# Antibody mutations against an antitoxin SocA-like Panacea domain-containing protein

Target, from Lactobacillaceae: MVKYSYNDVADWFLVEGKGKISPKKLQKLVYYAYAWVLTLLNDSSEELNIRLFDDAKFEAWVHGPVLRDLHAEYASYGFENIEEPKEQPEFVEDIQDILEQVWEVYGNYSADQLESMTHQEKPWRNARKDLSPLDSSSTLIDDRDIFNCYIQRVG

Starting antibody Fv, with heavy (HC) and light (LC) chains each numbered sequentially: VH: QVQLQQSGAELVRPGTSVKVSCKASGYGISILILQWIKQRPGQGLEWIGVIDLKYDIIDYNANFKGKATLTADKSSSIVYMQLSSLTSDDSAVYFCARIMDVMGRYSVYWGQGTTLTVSS VL: DVVMTQTPLSLPVSLGDQASISCSSSQSLLNSNGDTMLHWYLQKPGQSPKLLIYKVSNRASGVPDRFSGSGSGTYFTLKISRVEAEDLGVYFCSQNLNLRTTFGGGTKLEIK

A model of the two together, with the target as the first chain:
């Protein structure tokens, strides 16, 4: 399988969003793409051999799952839309299909709605189970929790 | 690519058995849900049964119990349908169809069909 | 099993006409996720069926917007706003609540 970076995924959504994606929304879209690829391309939570990217890990921040380096890259935009020109990366057909589905389903939600959705899900909640709601944390979100959460939504 | 490839046409004698295969490719094979549908010439669609590999569930239309047997080879991603005690009424095109309900988006991928002719 | 009753059996049209096909179910098709598991297929001669509309009103990928689905409870409708030659064939409604599929009897859309 061709290896991708988290930046490839982020750039893909920035192009699809046509300048209408804030940094918070971008983080959530990249998270959902990662989660669904992890779920759909692996056979069990015991053997998670296929990942959309492996050059960054999601941390369980107050406002949902975050890739630290991606946050640093776009932090200067604050709550504003990221309006940088990007070339759309190419993905193999199965990954391209999954990214298109993620965009179709999640792309119309606001950043705050996407944040709320991640707060309702076990991967983020488990990573924060010993924390108060406002505690800062860099605790990594467990890929097995992601798989086990999202596999229940496949029929 | 999510695709289904069925085995080729069969010409068989009454009273024999036949085994039709459906090979699934693409993502999500561990959660494969695959159904079989019969269609006689010029007729409608008749559901035979389903195999759900996620939960190891097999379910049949009552009209096909004792006629059809569904099995799977998970390692090769092939689902089989065996039809027994064949009669001319079994002559039909048989389709496999993969159901995927992912992210609320519902998709159905169909095999190309396998023509079975039961002839004396 | 859920009985699907489809009408009409044959629907003669002129090209450019609006077409309407009805389907009823013997019980609710609502699943535990809040989805109504009612789908529409088109089958052209010699081909496998193709999904047109899923879960009452959602167009499948690549399906033109002249196709629309509606309905609630146990009564459902497929509409084609302007029939084109490529739309001719047999239409089936289907349900698959609890993974047990049943089909309507089919509607042949054909030229007058």
């Amino acid at each position: 399988m061709v290896k991708y970076s988290y930046n490839d995924v982020a750039d893909w959504f920035l192009v699809e969003g046509k300048g209408k994606i804030s940094p918070k929304k971008l983080q959530k879209l990249v998270y959902y793409a990662y989660a669904w690829v992890l779920t759909l391309l692996n056979d069990s939570s015991e053997e998670l051999n296929i990942r959309l990217f492996d050059d960054a890990k999601f941390e369980a921040w107050v406002h949902g799952p975050v890739l630290r380096d991606l946050h640093a890259e776009y932090a200067s935009y604050g709550f504003e839309n990221i309006e940088e020109p990007k070339e759309q990366p190419e993905f193999v057909e199965d990954i391209q299909d999954i990214l298109e589905q993620v965009w179709e389903v999640y792309g119309n939600y606001s950043a705050d709605q996407l944040e709320s959705m991640t707060h309702q899900e076990k991967p983020w909640r488990n990573a924060r189970k010993d924390l108060s709601p406002l505690d800062s944390s860099s605790t990594l979100i467990d890929d097995r929790d992601i798989f086990n959460c999202y596999i229940q939504r496949v029929g | 690519q999510v695709q289904l490839q069925q085995s080729g046409a069969e010409l068989v004698r009454p009273g024999t058995s036949v085994k039709v295969s459906c090979k699934a490719s693409g993502y999500g094979i561990s959660i494969l849900i695959l159904q079989w549908i019969k269609q006689r010439p010029g007729q409608g669609l008749e559901w035979i049964g389903v195999i759900d590999l996620k939960y190891d569930i097999i379910d049949y239309n009552a009209n096909f119990k004792g006629k059809a047997t569904l099995t799977a080879d998970k390692s090769s991603s092939i689902v089989y349908m065996q039809l027994s005690s064949l009669t001319s009424d079994d002559s039909a095109v048989y389709f496999c169809a993969r159901i995927m309900d992912v992210m609320g988006r519902y998709s159905v991928y169909w095999g190309q069909g396998t023509t079975l002719t039961v002839s004396s | 099993d859920v009985v699907m009753t489809q009408t009409p059996l044959s629907l003669p049209v002129s090209l450019g006409d609006q077409a309407s096909i009805s389907c009823s179910s013997s019980q609710s098709l609502l699943n535990s996720n809040g989805d109504t598991m009612l789908h529409w297929y088109l089958q052209k001669p010699g081909q496998s069926p193709k999904l047109l509309i899923y879960k009452v009103s959602n167009r499948a990928s690549g399906v033109p917007d002249r196709f629309s689905g509606s309905g609630s409870g146990t009564y459902f409708t497929l509409k084609i706003s302007r029939v084109e030659a490529e739309d001719l064939g047999v239409y089936f409604c289907s349900q698959n609540l609890n993974l047990r599929t049943t089909f309507g009897g089919g509607t042949k859309l054909e030229i007058k």

All structures and binding effects here are predicted, not measured.

## HC D52→S

HC D52, in CDR-H2, makes no steady target contact. Is mutating it to serine bad news for predicted binding? No, good news: binding rises, and this variant becomes the reference, the design to beat. Serine makes no steady contact either, so the effect may be indirect.

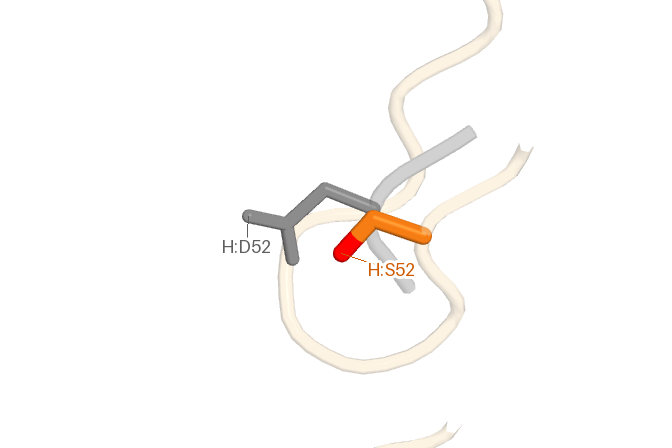
HC D52→S, with no target residue near enough to draw; close-ups show old side chains gray, new ones orange and target residues blue. In every panel, a dashed line is a polar contact in that particular model; the text follows the consensus of the predictions, so the two can differ.

## HC G28→A/D101→E

HC G28 (CDR-H1) forms a backbone hydrogen bond with target L40, as HC D101 (CDR-H3) does with target G155. Is this pair of mutations a predicted improvement? Yes, and it becomes the reference. Both bonds survive, alanine packs against target L41, N42 and D43, and HC S30 gains hydrogen bonds to D43. A snugger CDR-H1 may help, though this trial cannot separate the mutations.

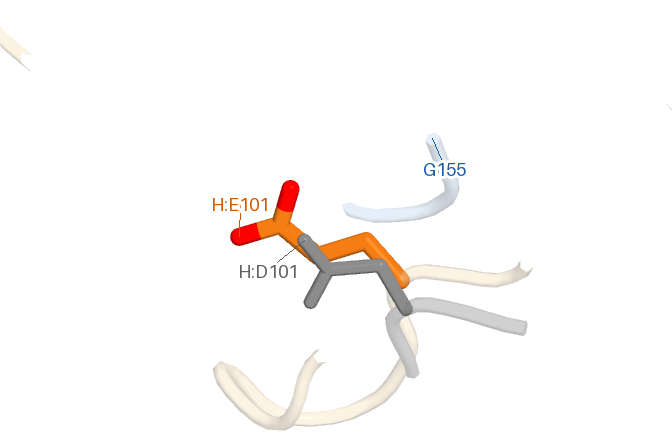
HC D101→E beside target G155.

## HC Y27→L/I29→N/K54→M

In CDR-H1, HC Y27 packs against target L40 and I98 and hydrogen-bonds to D97 and Q101, while HC I29 grazes target D43. HC K54 (CDR-H2) bonds to target V154's backbone. Do these mutations reduce predicted affinity? Yes, they do. Leucine only brushes the target, methionine trades a hydrogen bond for packing, and asparagine's backbone bonds to D43. Losing tyrosine's ring and hydroxyl is one plausible cause.

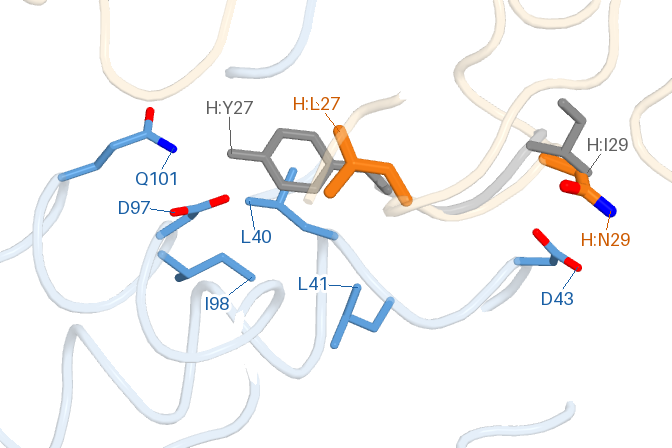
HC Y27→L/I29→N with target L40, L41, D43, D97, I98 and Q101.

## HC I31→L/E101→Y

HC I31 (CDR-H1) rests against target V154, and HC E101 holds target G155 backbone to backbone. Does this pair spell trouble for predicted binding? No, it's neutral, and the reference stays. Leucine adds contact with target L40, and tyrosine keeps the G155 bond, which needs no particular side chain.

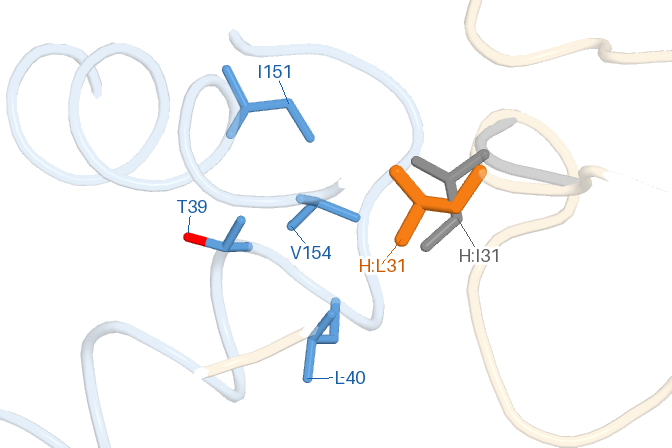
HC I31→L with target T39, L40, I151 and V154.

## HC G26→T/K54→R/M103→K

HC G26 (CDR-H1) skims target L41 and D94, HC K54 bonds to target V154, and HC M103 (CDR-H3) nestles among target W36, Q101, V102 and V105. Is this variant predicted to beat the reference? No, it's a large step backward. No reliable bound arrangement emerges. Lysine's charge may suit that largely hydrophobic patch poorly, but any of the three mutations could be responsible.

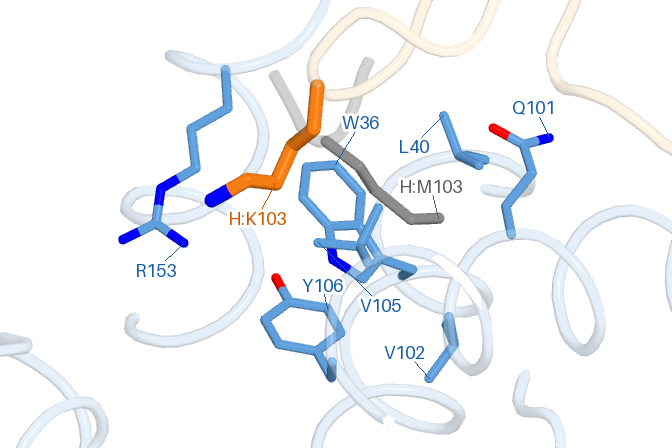
HC M103→K with target W36, L40, Q101, V102, V105, Y106 and R153.

## HC I29→S/M103→Y

HC I29 lightly touches target D43, while HC M103 sits in the patch around target W36. Does this pair lower predicted affinity? Yes, sharply. Serine has no steady contact, tyrosine reaches target L40 but loses target V102, and HC Y27 loses its bond to target Q101. A rigid ring may fit worse than flexible methionine, although the serine could also contribute.

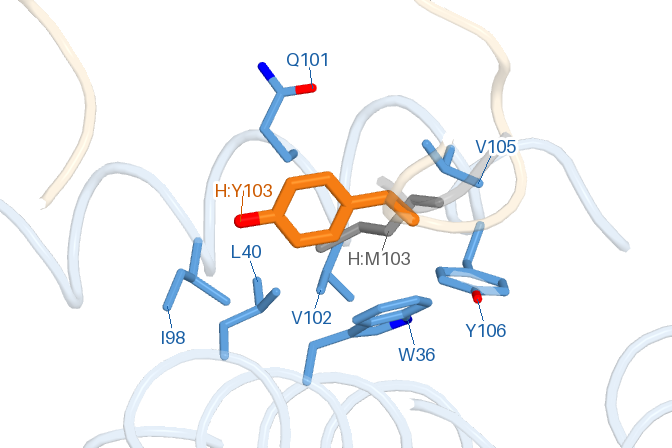
HC M103→Y with target W36, L40, I98, Q101, V102, V105 and Y106.

## HC V102→I

HC V102 (CDR-H3) leans on target W36 and L40. Is isoleucine bad news for modelled binding? No, little changes, and valine stays. Isoleucine keeps L40 and exchanges W36 for target V154, apparently an even hydrophobic trade.

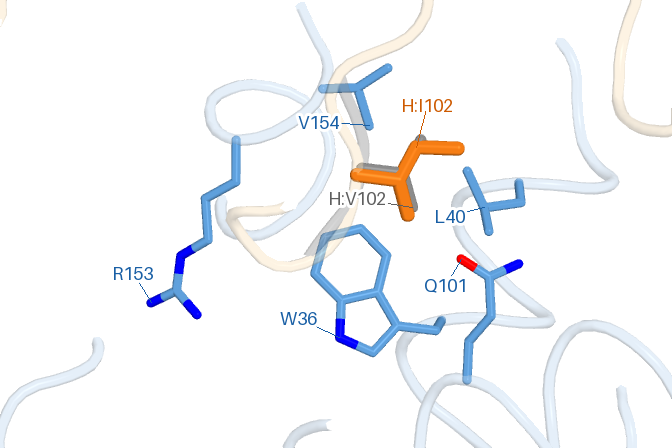
HC V102→I with target W36, L40, Q101, R153 and V154.

## LC L30→V

LC L30 (CDR-L1) has no lasting target contact. Is valine a predicted improvement? No, it's on par and is not kept. Valine also stays clear of the target, and HC K54 loses its bond to target V154 at no evident cost.

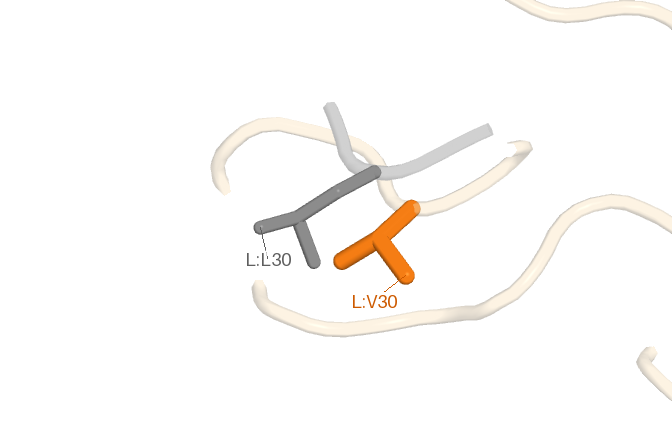
LC L30→V, with no target residue near enough to draw.

## HC A28→L/I33→Q

HC A28 bonds to target L40 and packs against L41, N42 and D43; HC I33 (CDR-H1) grazes target G155. Do these mutations reduce predicted affinity? Yes, they weaken it. Leucine contacts target L40 and V154 but loses the backbone bond, glutamine has no steady contact, and HC S30 loses bonds to target D43. The pair seems to unseat CDR-H1.

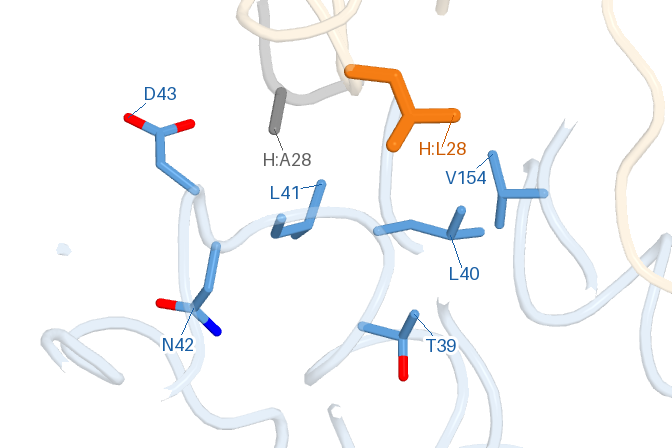
HC A28→L with target T39, L40, L41, N42, D43 and V154.

## HC V102→P

HC V102 touches target W36 and L40. Is proline bad news for predicted binding? Yes, binding suffers. Only the L40 contact remains. Unlike isoleucine, proline gains nothing in exchange for W36, and its ring may constrain the loop.

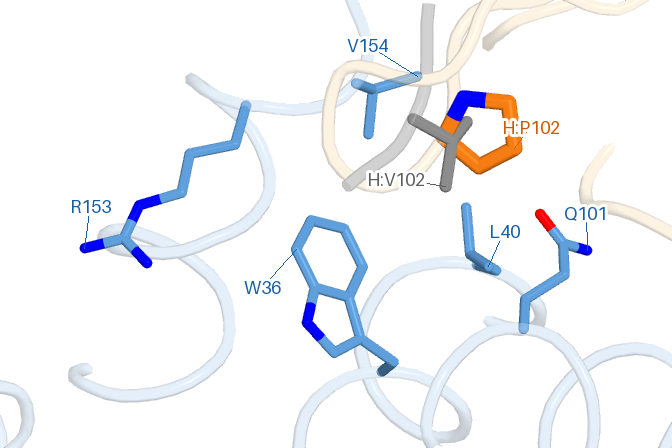
HC V102→P with target W36, L40, Q101, R153 and V154.

## HC S30→G

HC S30 (CDR-H1) hydrogen-bonds to target D43 through both backbone and side chain. Is glycine predicted to improve on the reference? No, it's a step backward. Glycine scarcely touches D43, probably because it lacks the hydroxyl and loosens the loop.

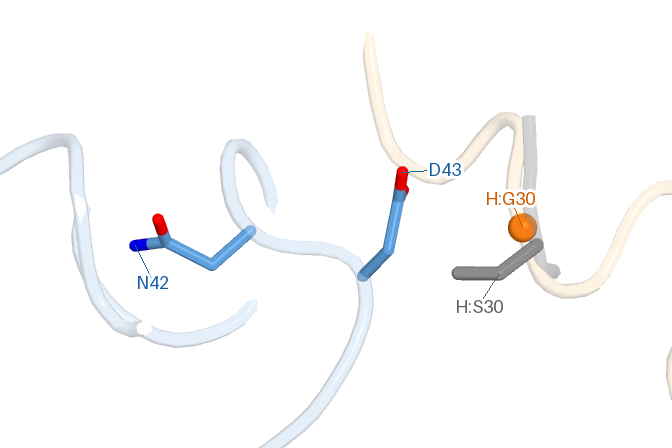
HC S30→G with target N42 and D43.

## HC A28→G

HC A28 lies against target L41, N42 and D43 and bonds to L40. Does returning to glycine reduce predicted affinity? Yes, it does. The backbone bond survives, but the packing goes, along with some bonds from HC S30 to target D43. This isolates alanine's contribution, suggesting that its methyl group helps seat the loop.

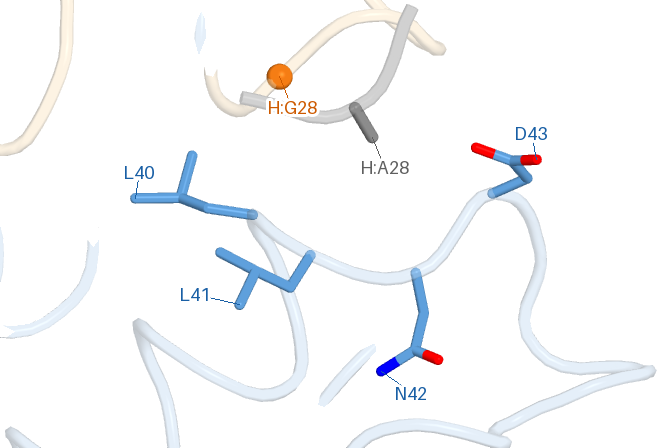
HC A28→G with target L40, L41, N42 and D43.

## HC Y27→N

HC Y27 spans target L40, D97, I98 and Q101. Is asparagine bad news for predicted binding? Yes, binding suffers badly. Asparagine touches only L40, and neighboring CDR-H1 contacts slip. Like leucine, it seems too short to replace a ring that packs while its hydroxyl reaches polar partners.

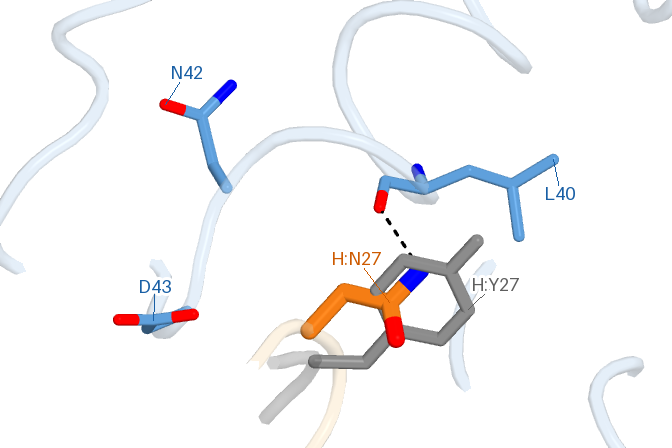
HC Y27→N with target L40, N42 and D43, the old binder overlaid on the new pose.

## HC Y27→N/I31→K/R105→N

HC Y27 contacts target L40, D97, I98 and Q101, and HC I31 touches target V154. HC R105 (CDR-H3) forms a salt bridge with target E104 and packs against V105. Is this variant a predicted improvement? No, it falls far behind. Its position on the target is too uncertain to assign contacts. HC Y27→N is very costly alone, so the other mutations' effects remain unclear.

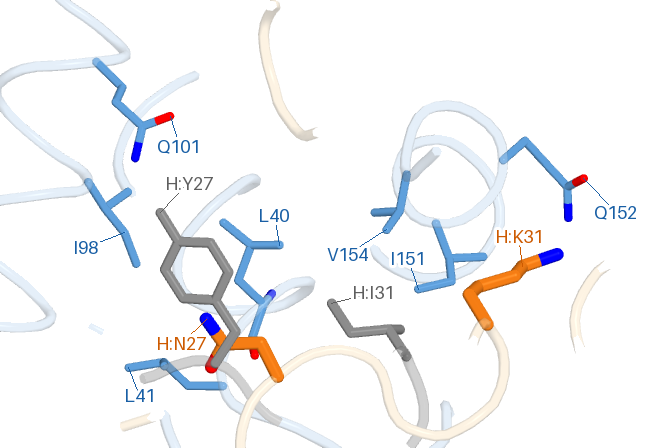
HC Y27→N/I31→K with target L40, L41, I98, Q101, I151, Q152 and V154.

## HC Y55→D/I99→L/M100→L

HC Y55 (CDR-H2) has no steady target contact, while HC I99 and M100 (CDR-H3) brush target G155. Do these mutations reduce predicted affinity? No, they raise it, and the variant becomes the reference. Aspartate makes no steady contact, both leucines remain peripheral, and HC K54 now packs against G155. These small shifts do not clearly explain the gain or single out a mutation.

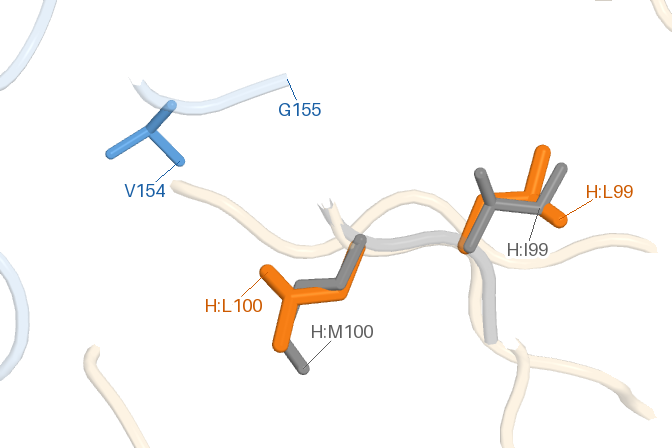
HC I99→L/M100→L with target V154 and G155.

## HC A28→H/E101→Y

HC A28 lines target L40 through D43, and HC E101 bonds to target G155. Is this pair bad news for predicted binding? No, it's neutral, and the reference stands. Both new residues preserve those contacts, so HC position 28 can evidently accept some bulk. HC S30 loses its bonds to target D43, suggesting that they are not always essential.

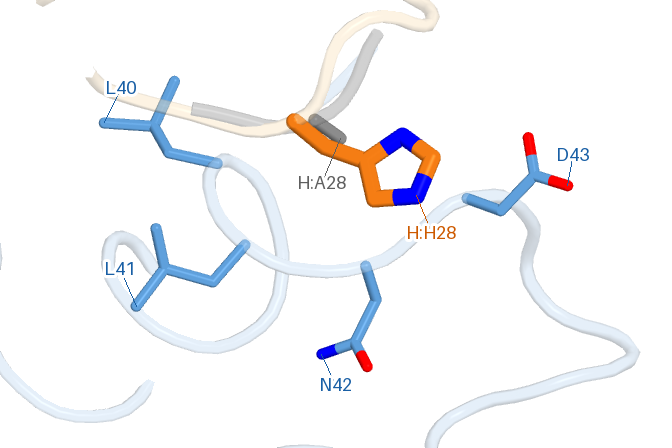
HC A28→H with target L40, L41, N42 and D43.

## HC L100→Y

HC L100 skims target V154 and G155. Is tyrosine a predicted improvement? No, it's a setback. Tyrosine grazes only G155. So small a contact change explains little, though the ring might disturb CDR-H3's shape.

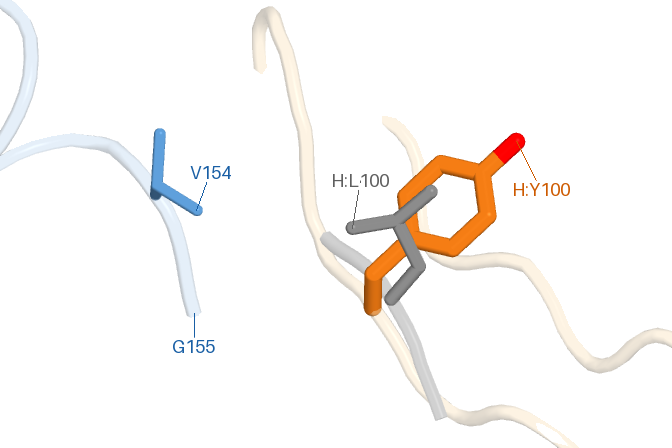
HC L100→Y with target V154 and G155.

## What does this target want from a binder?

The best design carries HC G28→A/D52→S/Y55→D/I99→L/M100→L/D101→E. It is predicted to bind far better than the start, with a confidently modelled interface.

Final sequence: VH: QVQLQQSGAELVRPGTSVKVSCKASGYAISILILQWIKQRPGQGLEWIGVISLKDDIIDYNANFKGKATLTADKSSSIVYMQLSSLTSDDSAVYFCARLLEVMGRYSVYWGQGTTLTVSS VL: DVVMTQTPLSLPVSLGDQASISCSSSQSLLNSNGDTMLHWYLQKPGQSPKLLIYKVSNRASGVPDRFSGSGSGTYFTLKISRVEAEDLGVYFCSQNLNLRTTFGGGTKLEIK

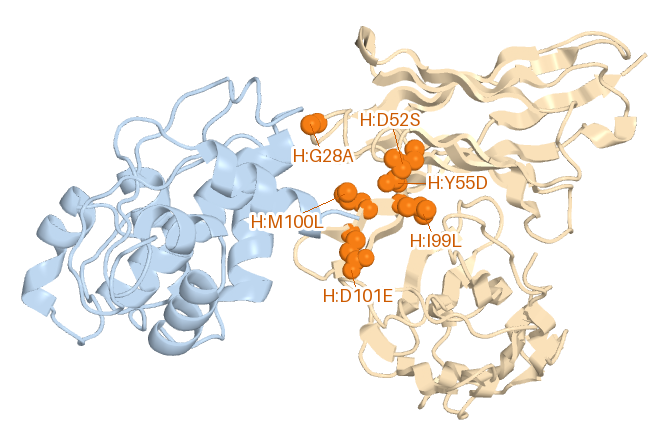
The final complex, with the target pale blue, the binder pale orange and mutated side chains as orange spheres.

In CDR-H1, the predictions favor tyrosine at HC 27, packing against target L40 and I98 and bonding to Q101. They favor alanine at HC 28 and serine at HC 30 along target L40 through D43, with a hydrophobic HC 31 against target V154.

In CDR-H3, they favor valine or isoleucine at HC 102 and retaining methionine at HC 103 against target W36, V102 and V105, although that methionine is never mutated alone. HC 101 binds target G155 through its backbone and appears to accept glutamate or tyrosine. HC R105 supplies a salt bridge to target E104, whose value is not tested separately.

The predictions argue against shortening HC Y27, and against glycine at HC 28 or 30, proline at HC 102 and tyrosine at HC 100. Variants with lysine or tyrosine at HC 103 also fare very poorly. Positions with little direct contact still deserve attention, as the predicted gain from HC D52→S shows.